User: I have two sequences to work from. The target is a bacterial holo-[acyl-carrier-protein] synthase: MIIGIGTDIVEIERIREMIARHGDHFLNRCFTPNEIEYAQRHRDSAVRFSGRWAAKEAVVKVLGTGFVQGITFHDIEVISLHTGQPTVQLSGEALQISQQLKIAEIKLTISHAREYATATAIGVSA
The starting binder is a nanobody of 114 residues: QVQLVESGGGLVQAEGSLRLSCLVSGDISRYYFLGWYRQAPGKQREFVARIDSLGGTDYADSVRGRFTISKDNSKKTLYLQMGSLQPEDTAVYYCRLYTVYDYWGQGTQVTVSS

Modelled complex:
């Protein structure tokens, strides 16, 4: 059963500008060490960070809460399979809400074009 | 609720081999990552090996070339083939499955004598 669906779209240049302006402060606030390491292996890391940003926003919409009341970007970690297929792991308040909603897994996809990254997330019950 | 039961641990001489198994109570093809971790006395739990749902593997540098992770979806079992064992490999070995959530087994002791 589908418990929730979320989508988000973000301008890659917005993320690139935030990285240029705030550097590690922005990255460490919004991304886990593993996500930073993953994105920085790529020539245009801003594209990868934008995808992860959109994914976190999409997942929060699945939970129905937004980034409020203790849910942070760090609570939602995007982890890629060796093929590049994204998956998500939850922690903290996001994990607790997911358990209350009886979500067993979250399906995630990320796409980008020249100017935008987008993600779609679907929360599924057992 | 998923249950993970490790087996195959024991006492083995240096340069010996062991095969660890992790029996899962449910369908393992649904998990994005399955892995092994270990914890020696007085040390933090550390990554050993991981296999993803599409068959990609990754290993800690300390075990690369000596250990092989695999899974059998029909038997609902994750495996760790350990070869060329050394005393430094002595630890409790834990299997881990993860998706949205983390699931850990209770652990199996591996002791490598010199």
């Amino acid at each position: 059963m589908i418990i929730g669906i979320g989508t988000d779209i973000v301008e890659i240049e917005r993320i690139r500008e935030m990285i240029a302006r705030h550097g590690d402060h922005f990255l460490n606030r919004c991304f886990t060490p593993n996500e930073i390491e993953y994105a920085q292996r790529h020539r245009d890391s801003a594209v990868r960070f934008s995808g992860r940003w959109a994914a976190k926003e999409a997942v929060v919409k699945v939970l129905g809460t937004g980034f409020v009341q203790g849910i942070t970007f760090h609570d939602i970690e995007v982890i890629s399979l060796h093929t590049g297929q994204p998956t998500v792991q939850l922690s903290g308040e996001a994990l607790q809400i997911s358990q209350q909603l009886k979500i067993a897994e979250i399906k995630l996809t990320i796409s980008h074009a020249r100017e935008y990254a987008t993600a779609t997330a679907i929360g599924v019950s057992a | 609720q998923v249950q993970l039961v490790e087996s195959g641990g024991g006492l083995v001489q240096a340069e010996g081999s062991l095969r660890l198994s992790c029996l899962v109570s449910g369908d393992i093809s649904r998990y994005y990552f399955l892995g092994w971790y270990r914890q020696a006395p007085g040390k933090q739990r550390e990554f050993v090996a991981r296999i993803d749902s599409l068959g990609g593997t990754d290993y800690a540098d300390s075990v690369r070339g000596r250990f092989t992770i695999s899974k059998d979806n029909s038997k609902k079992t994750l495996y760790l083939q350990m070869g060329s064992l050394q005393p430094e490999d002595t630890a409790v070995y834990y299997c881990r499955l993860y998706t949205v959530y983390d699931y850990w087994g209770q652990g199996t002791q591996v002791t490598v004598s010199s």
Where does the binder sit?

Advisor: In the model, it lies along the target's strand residues I79-L81, Q85, T87-L90 and A104-K107, reaching loop residues H82, T83 and I103 and helix residues L95, S98 and Q99. Numbering is sequential along each chain. The binder's CDR1 places Y32 against T87 and F33 against I79 and L81. In CDR2, D52 hydrogen-bonds to H82, L54 covers L81 and T83, and G56 bonds to H82 through its backbone. In CDR3, Y98 lies on I79 and Q89, V100 pairs backbone to backbone with L90, Y101 fills a pocket lined by L95, S98, Q99, I103 and A104, and D102 bonds to Q89. All these structures, and every verdict on whether a mutation helps, hurts or changes nothing, are computed, not measured.

User: Step one changes CDR1 and CDR3 together: Y31D and Y98S. Would that be considered an affinity-maturing change?

Advisor: No, it is predicted to erode affinity, and by a large margin. Y31 has no steady target contact in the template, while Y98 rests on I79 and Q89. With D31 and S98 the model finds no dependable placement, so there are no new contacts to read. The pair adds a negative charge and removes two aromatic rings, but nothing here separates their effects. The template stays as it was.

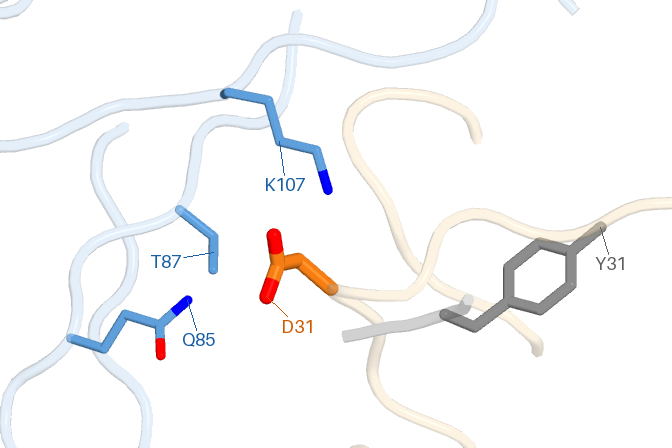
Close-up of Y31D laid onto the earlier pose, with the old side chain gray, the new one orange and target residues Q85, T87 and K107 blue. These views use one predicted model apiece and draw its polar contacts as dashes; the text counts only contacts that most of the models share.

User: Next, G55H and G56F in CDR2. Favourable or unfavourable for binding?

Advisor: Unfavourable, with a large predicted loss. G55 only grazes H82, but G56 gives H82 a hydrogen bond from its backbone. Once both glycines carry ring side chains, the predicted complex is no longer well defined. A likely reason is crowding, since the template has no side chain at either position. Both glycines stay.

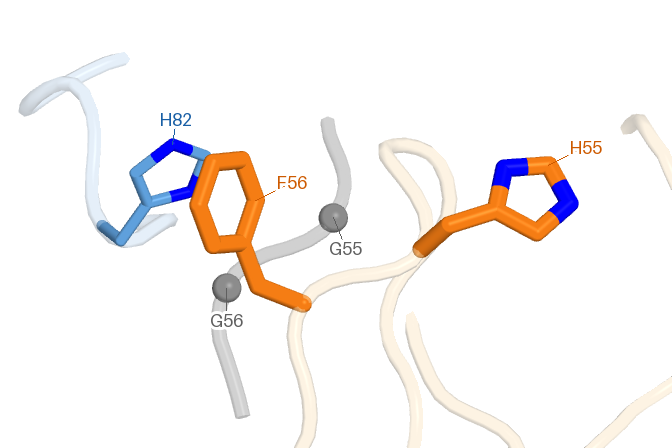
Close-up of G55H and G56F beside target residue H82.

User: Now Y98S with V100T, both in CDR3. After these, how well does the binder bind?

Advisor: Probably much better than before. S98 gives up the tyrosine's packing and only brushes Q89. T100 keeps the backbone pairing with L90 and its contact with L90 and I106, and its side chain adds a hydrogen bond to the backbone of I106. Y32 also settles against E105. The polar threonine plausibly helps by making that extra bond, though the two mutations are not tested apart. Both carry forward, so the template now has S98 and T100.

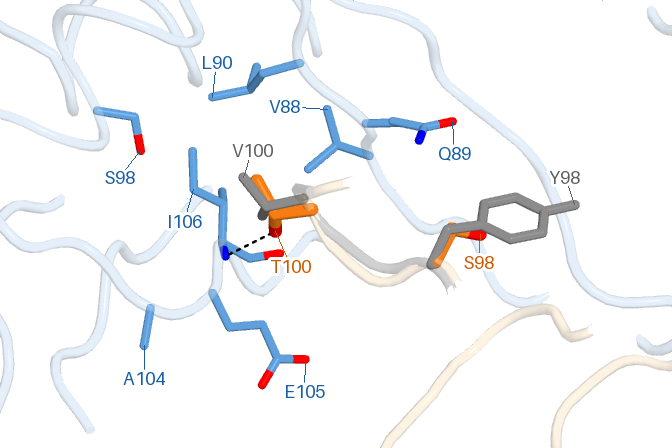
Close-up of Y98S and V100T with target residues Q89, L90, E105 and I106 among those drawn.

User: On that new template, how does Y32E with Y101R alter the interaction between binder and target?

Advisor: The interaction is predicted to be greatly diminished. Y32 touches T87 and E105 and hydrogen-bonds to E105. Y101 fills its pocket, bonding to the target's S98 and to the backbone of I103. Neither replacement has a trustworthy position in the model. E32 would bring a negative charge near the acidic E105, a probable source of repulsion, but Y101R may do as much harm. The template is unchanged.

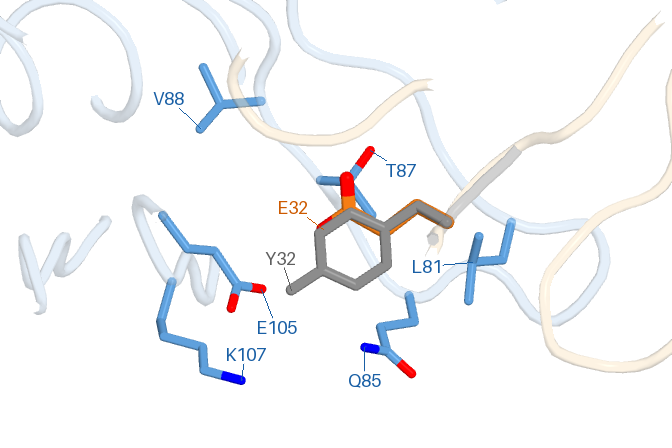
Close-up of Y32E laid onto the earlier pose, with target residues T87, E105 and K107 among those drawn.

User: Take F33L and Y101L. Is this a worse binder than the template?

Advisor: Yes, it is expected to bind far worse. F33 covers I79 and L81 from CDR1, and Y101 occupies the CDR3 pocket. Both leucines are greasy, yet the model cannot place the variant reliably. L101 cannot make the side-chain hydrogen bonds that Y101 makes to S98 and I103, which may be part of the loss; the share due to F33L is unknown. Both aromatics remain.

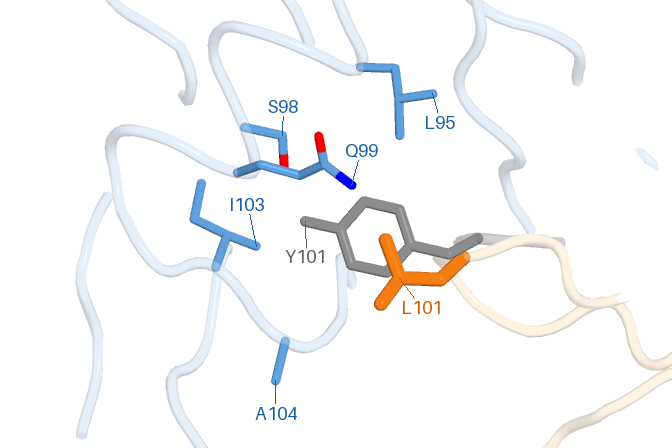
Close-up of Y101L laid onto the earlier pose, with target residues L95, S98, Q99, I103 and A104.

User: Does T57A with Y101K show enhanced affinity over the template?

Advisor: No, diminished, and the predicted drop is large. T57, in CDR2, has no steady target contact in this template, whereas Y101 has a full set in its pocket. The variant's pose is too uncertain to show what K101 does. Swapping an aromatic ring for a flexible, charged chain is the likelier problem, though T57A is not cleared. The template keeps T57 and Y101.

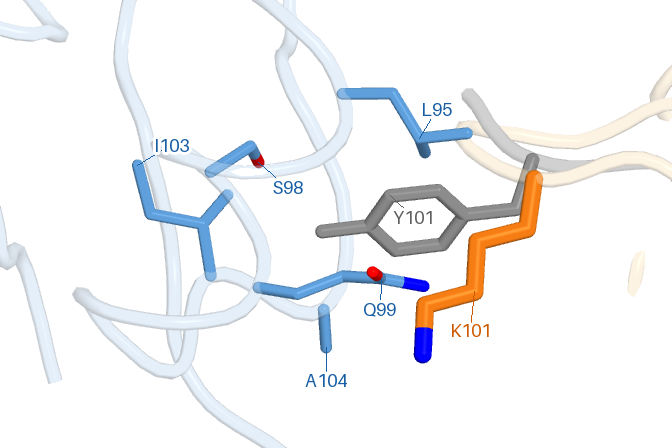
Close-up of Y101K laid onto the earlier pose, with target residues L95, S98, Q99, I103 and A104.

User: Back in CDR2, would L54T with G56N count as affinity-maturing?

Advisor: No, the prediction is a large erosion of affinity. Here the new contacts can be read. T54 still meets T83 but loses L81, which L54 covered. N56 lies against H82, replacing the backbone hydrogen bond from G56. Nearby, D52 loses its packing and one of its hydrogen bonds to H82. The binder's S98 gains a bond to Q89, evidently not enough to compensate. Threonine's polarity probably suits L81 less well than leucine does. Neither mutation is kept.

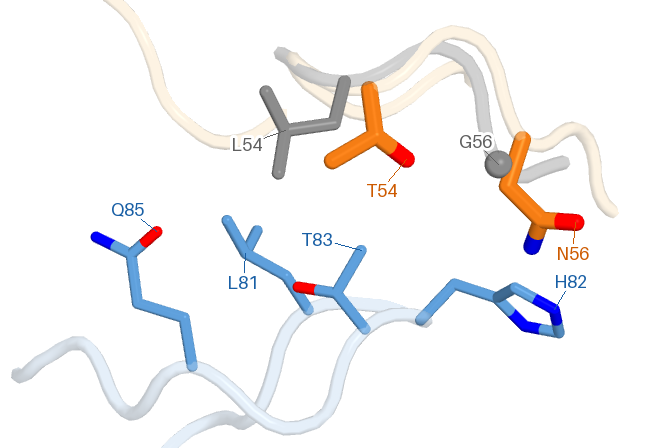
Close-up of L54T and G56N with target residues L81, H82, T83 and Q85.

User: What about T100Y and Y101R, neighbours in CDR3? Favourable or unfavourable?

Advisor: Unfavourable, again with a large predicted loss. T100 pairs with the backbone of L90 and bonds to that of I106, while Y101 fills the adjacent pocket. Changing both leaves the binder without a settled modelled position. Y100 is much bulkier than threonine and may not fit the same space, but Y101R disturbs a second anchor at the same time. T100 and Y101 stay.

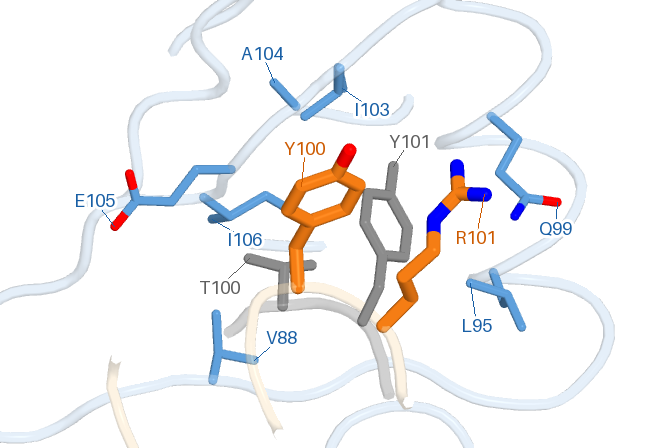
Close-up of T100Y and Y101R laid onto the earlier pose, with target residues L95, Q99, I103 and I106 among those drawn.

User: After L54E and T100S, how well does this binder bind?

Advisor: Probably much less well than before. L54 sits on L81 and T83, and T100 holds L90 and I106. No reliable contacts emerge for either replacement. Serine still has a hydroxyl, so the charged E54 facing the greasy L81 is the more obvious mismatch, but the blame cannot be assigned. The template is retained.

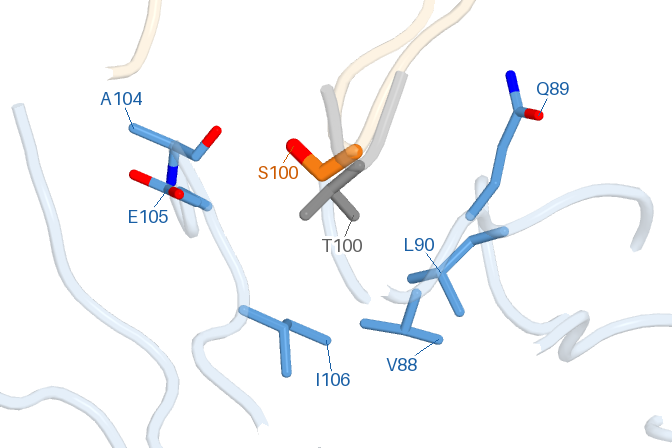
Close-up of T100S laid onto the earlier pose, with target residues L90, E105 and I106 among those drawn.

User: How do D52T and G56N alter the interaction?

Advisor: They are predicted to diminish it strongly. D52 touches L81 and H82 and makes hydrogen bonds to both the side chain and the backbone of H82; G56 adds its own backbone bond there. The model no longer holds the variant in a consistent place. Threonine is shorter than aspartate and uncharged, so it probably replaces those H82 bonds poorly. G56N also accompanies a large loss in step seven, so both changes are suspects. D52 and G56 stay.

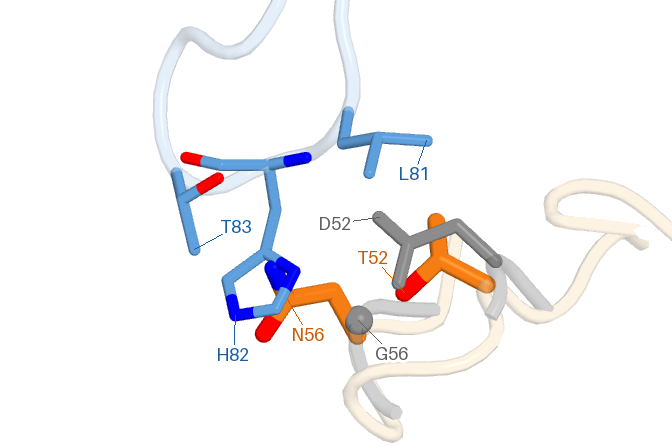
Close-up of D52T and G56N laid onto the earlier pose, with target residues L81, H82 and T83.

User: With Y32R and R96L, is the binder worse than the template?

Advisor: Yes, much worse by prediction. Y32 contacts T87 and E105, and R96, in CDR3, hydrogen-bonds to Q89. R32 might seem attractive beside the acidic E105, yet the modelled complex is unreliable. L96 has no polar side chain with which to bond Q89, a plausible cost, but Y32's ring is lost too. Neither mutation carries forward.

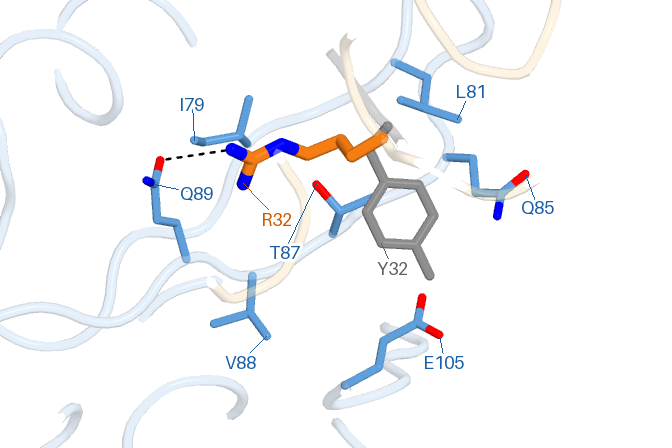
Close-up of Y32R with target residues T87, Q89 and E105 among those drawn.

User: Does the G56S and Y101R variant show enhanced affinity?

Advisor: No, it is predicted to be far weaker. G56 supplies a backbone hydrogen bond to H82, and Y101 is the pocket-filling tyrosine. Even with the small S56, the computed placement is not credible. R101 lacks the aromatic ring that meets L95, I103 and A104, which probably matters, though the serine may contribute. The template does not change.

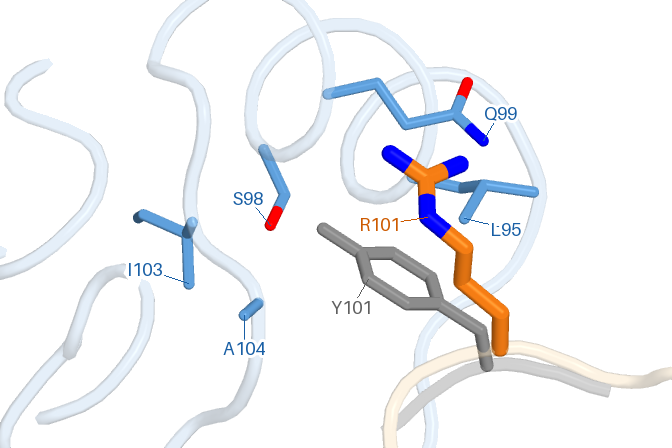
Close-up of Y101R laid onto the earlier pose, with target residues L95, S98, Q99, I103 and A104.

User: Would F33V with Y101L be an affinity-maturing change?

Advisor: No, affinity is expected to erode badly. F33 lies over I79 and L81, and Y101 fills its pocket. The model gives no dependable view of V33 or L101. Valine is smaller than phenylalanine and would probably cover less of that greasy patch, but L101 is also present in the failed step five. F33 and Y101 are kept.

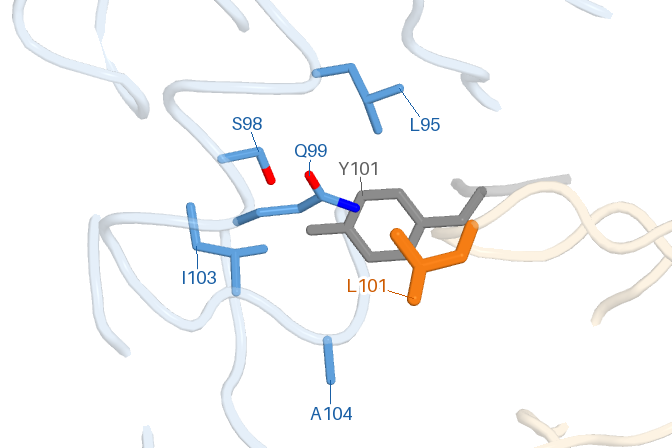
Close-up of Y101L laid onto the earlier pose, with the pocket residues L95, S98, Q99, I103 and A104.

User: Consider D52L and L54F in CDR2. Favourable or unfavourable?

Advisor: Unfavourable, by a large predicted margin. D52 bonds twice to H82, while L54 covers L81 and T83. The variant has no well-defined pose. L52 cannot make the side-chain hydrogen bonds that aspartate makes, a likely cost. Whether the larger F54 also hurts cannot be told from this pair. The template keeps D52 and L54.

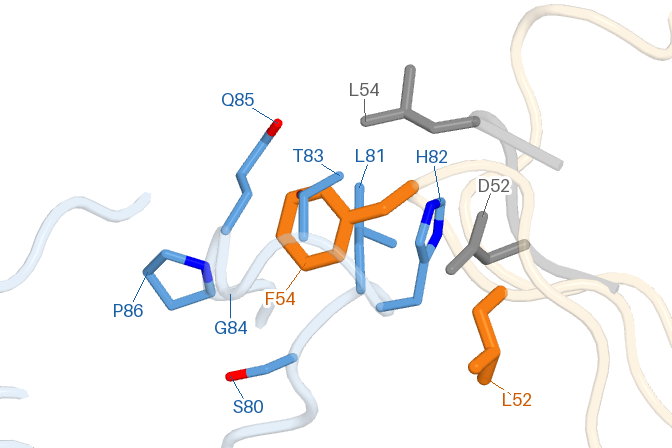
Close-up of D52L and L54F laid onto the earlier pose, with target residues L81, H82, T83 and Q85 among those drawn.

User: And L54Y with G56Y: how well does that bind?

Advisor: Probably far less well than before, even though the new side chains make plenty of contacts. Y54 reaches L81, H82 and T83 and hydrogen-bonds to Q85, and Y56 lies on H82. In exchange, G56's backbone bond goes, and D52 loses its packing on L81 and H82 and its bond to the backbone of H82. The two large rings may be displacing D52. Neither is adopted.

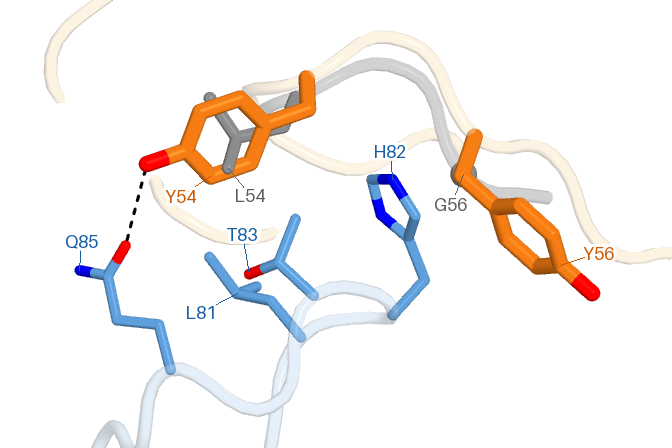
Close-up of L54Y and G56Y with target residues L81, H82, T83 and Q85.

User: How does D58S with Y101K alter the interaction?

Advisor: It is predicted to diminish it greatly. D58, in CDR2, has no steady target contact in this template; Y101 is firmly engaged. The altered binder cannot be positioned with confidence. As in step six, lysine replaces the pocket's aromatic ring and is the likelier culprit, without proof that D58S is harmless. Both original residues stay.

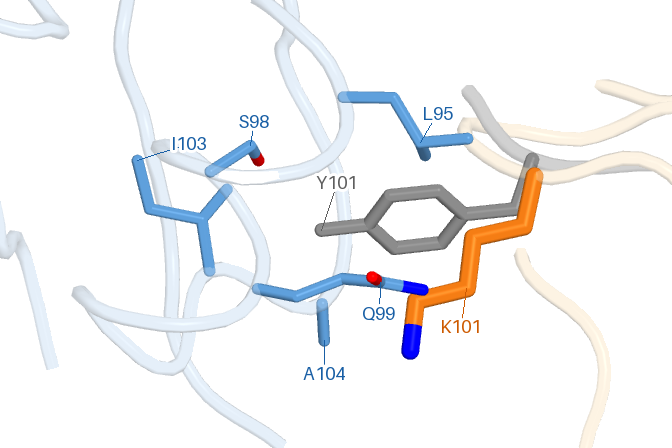
Close-up of Y101K laid onto the earlier pose, with L95, S98, Q99, I103 and A104 of the target.

User: Is the binder with L54D and T99S worse than the template?

Advisor: Yes, and the predicted gap is large. L54 meets L81 and T83, while T99, in CDR3, has only slight contact with V88, Q89 and A104. The modelled arrangement is too doubtful to read. A charged aspartate is a poor match for L81, which probably explains more than the modest T99S swap, but they are not separated. The template stands.

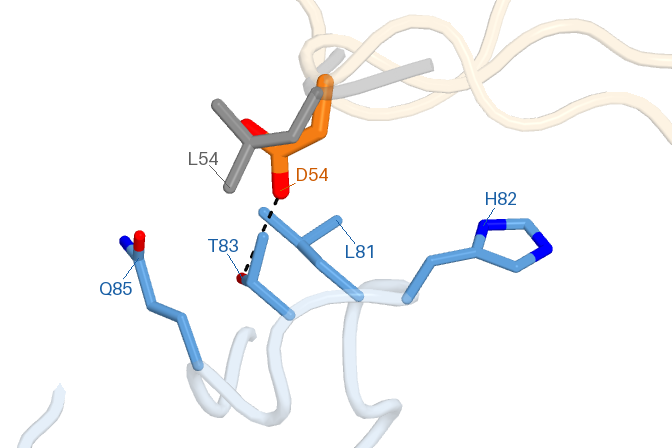
Close-up of L54D with target residues L81, H82, T83 and Q85.

User: Does Y32W with F33L show enhanced affinity?

Advisor: No, sharply diminished by prediction. Y32 touches T87 and E105 and bonds to E105; F33 covers I79 and L81. No steady arrangement appears for the new pair. W32 keeps an aromatic ring but lacks tyrosine's hydroxyl, which may cost the E105 bond. F33L could be equally to blame. Y32 and F33 remain.

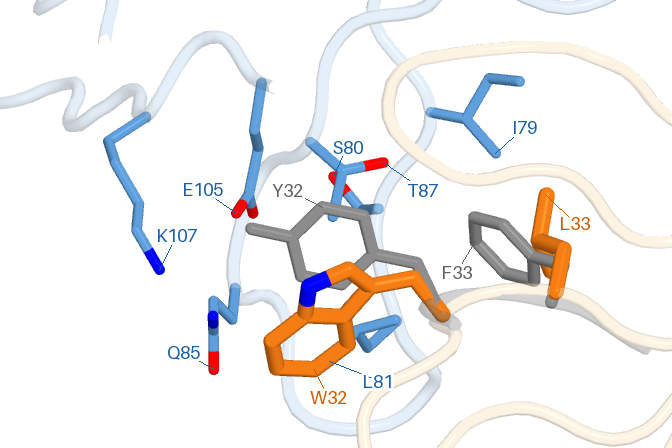
Close-up of Y32W and F33L laid onto the earlier pose, with target residues I79, L81, T87 and E105 among those drawn.

User: Would L54V with D102S be considered affinity-maturing?

Advisor: Yes, it is predicted to mature affinity, a plain gain. V54 keeps the contacts with L81 and T83. S102 loses D102's hydrogen bond to Q89 and merely skims it, but the binder's S98 now bonds to Q89. Y32 also reaches L81, and D58 bonds to H82, while G56 loses its backbone bond there. Valine stays greasy, which plausibly suits L81, but the contacts do not say which mutation brings the gain. Both carry forward.

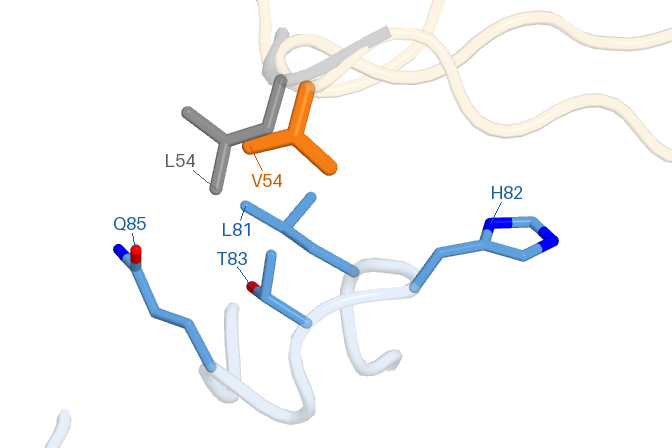
Close-up of L54V with target residues L81, H82, T83 and Q85.

User: Which design is the overall best, then?

Advisor: The one from that step, carrying L54V, Y98S, V100T and D102S. It is predicted to bind far better than the starting nanobody, with a confidently modelled interface: QVQLVESGGGLVQAEGSLRLSCLVSGDISRYYFLGWYRQAPGKQREFVARIDSVGGTDYADSVRGRFTISKDNSKKTLYLQMGSLQPEDTAVYYCRLSTTYSYWGQGTQVTVSS

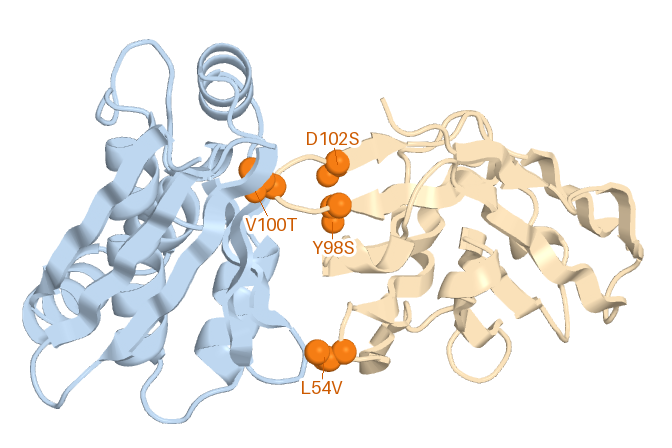
The whole final complex, with the target pale blue, the binder pale orange and the side chains that differ from the start shown as orange spheres.

User: What does this target want from a binder?

Advisor: The predictions favor keeping tyrosine at 101, where the pocket offers both greasy surface and hydrogen-bonding partners. Arginine, lysine and leucine all appear there in much weaker variants, though always with a second mutation. They also favor tyrosine at 32, beside T87 and E105, and phenylalanine at 33, over I79 and L81; no replacement tried at either helps.

At 54, a compact greasy side chain suits L81 and T83. Leucine serves and valine appears in the better design, while acidic, threonine and large aromatic replacements all accompany losses. D52 is worth keeping for its bonds to H82, and G56 is best left without a side chain, even though its own bond to H82 is absent from the final model.

At 100, threonine looks best: it keeps the backbone pairing with L90 and adds a bond to I106. R96 is worth preserving for its bond to Q89. Serine is acceptable at 98 and 102 in the final combination, but Y98S also appears in a failed pair, so its value may depend on its partners.

Above all, the predictions warn against charge facing L81, bulk at 56 and any loss of the aromatic at 101. Because every step changes two residues, these are leanings about positions, not proven effects of single mutations, and actual binding remains unknown.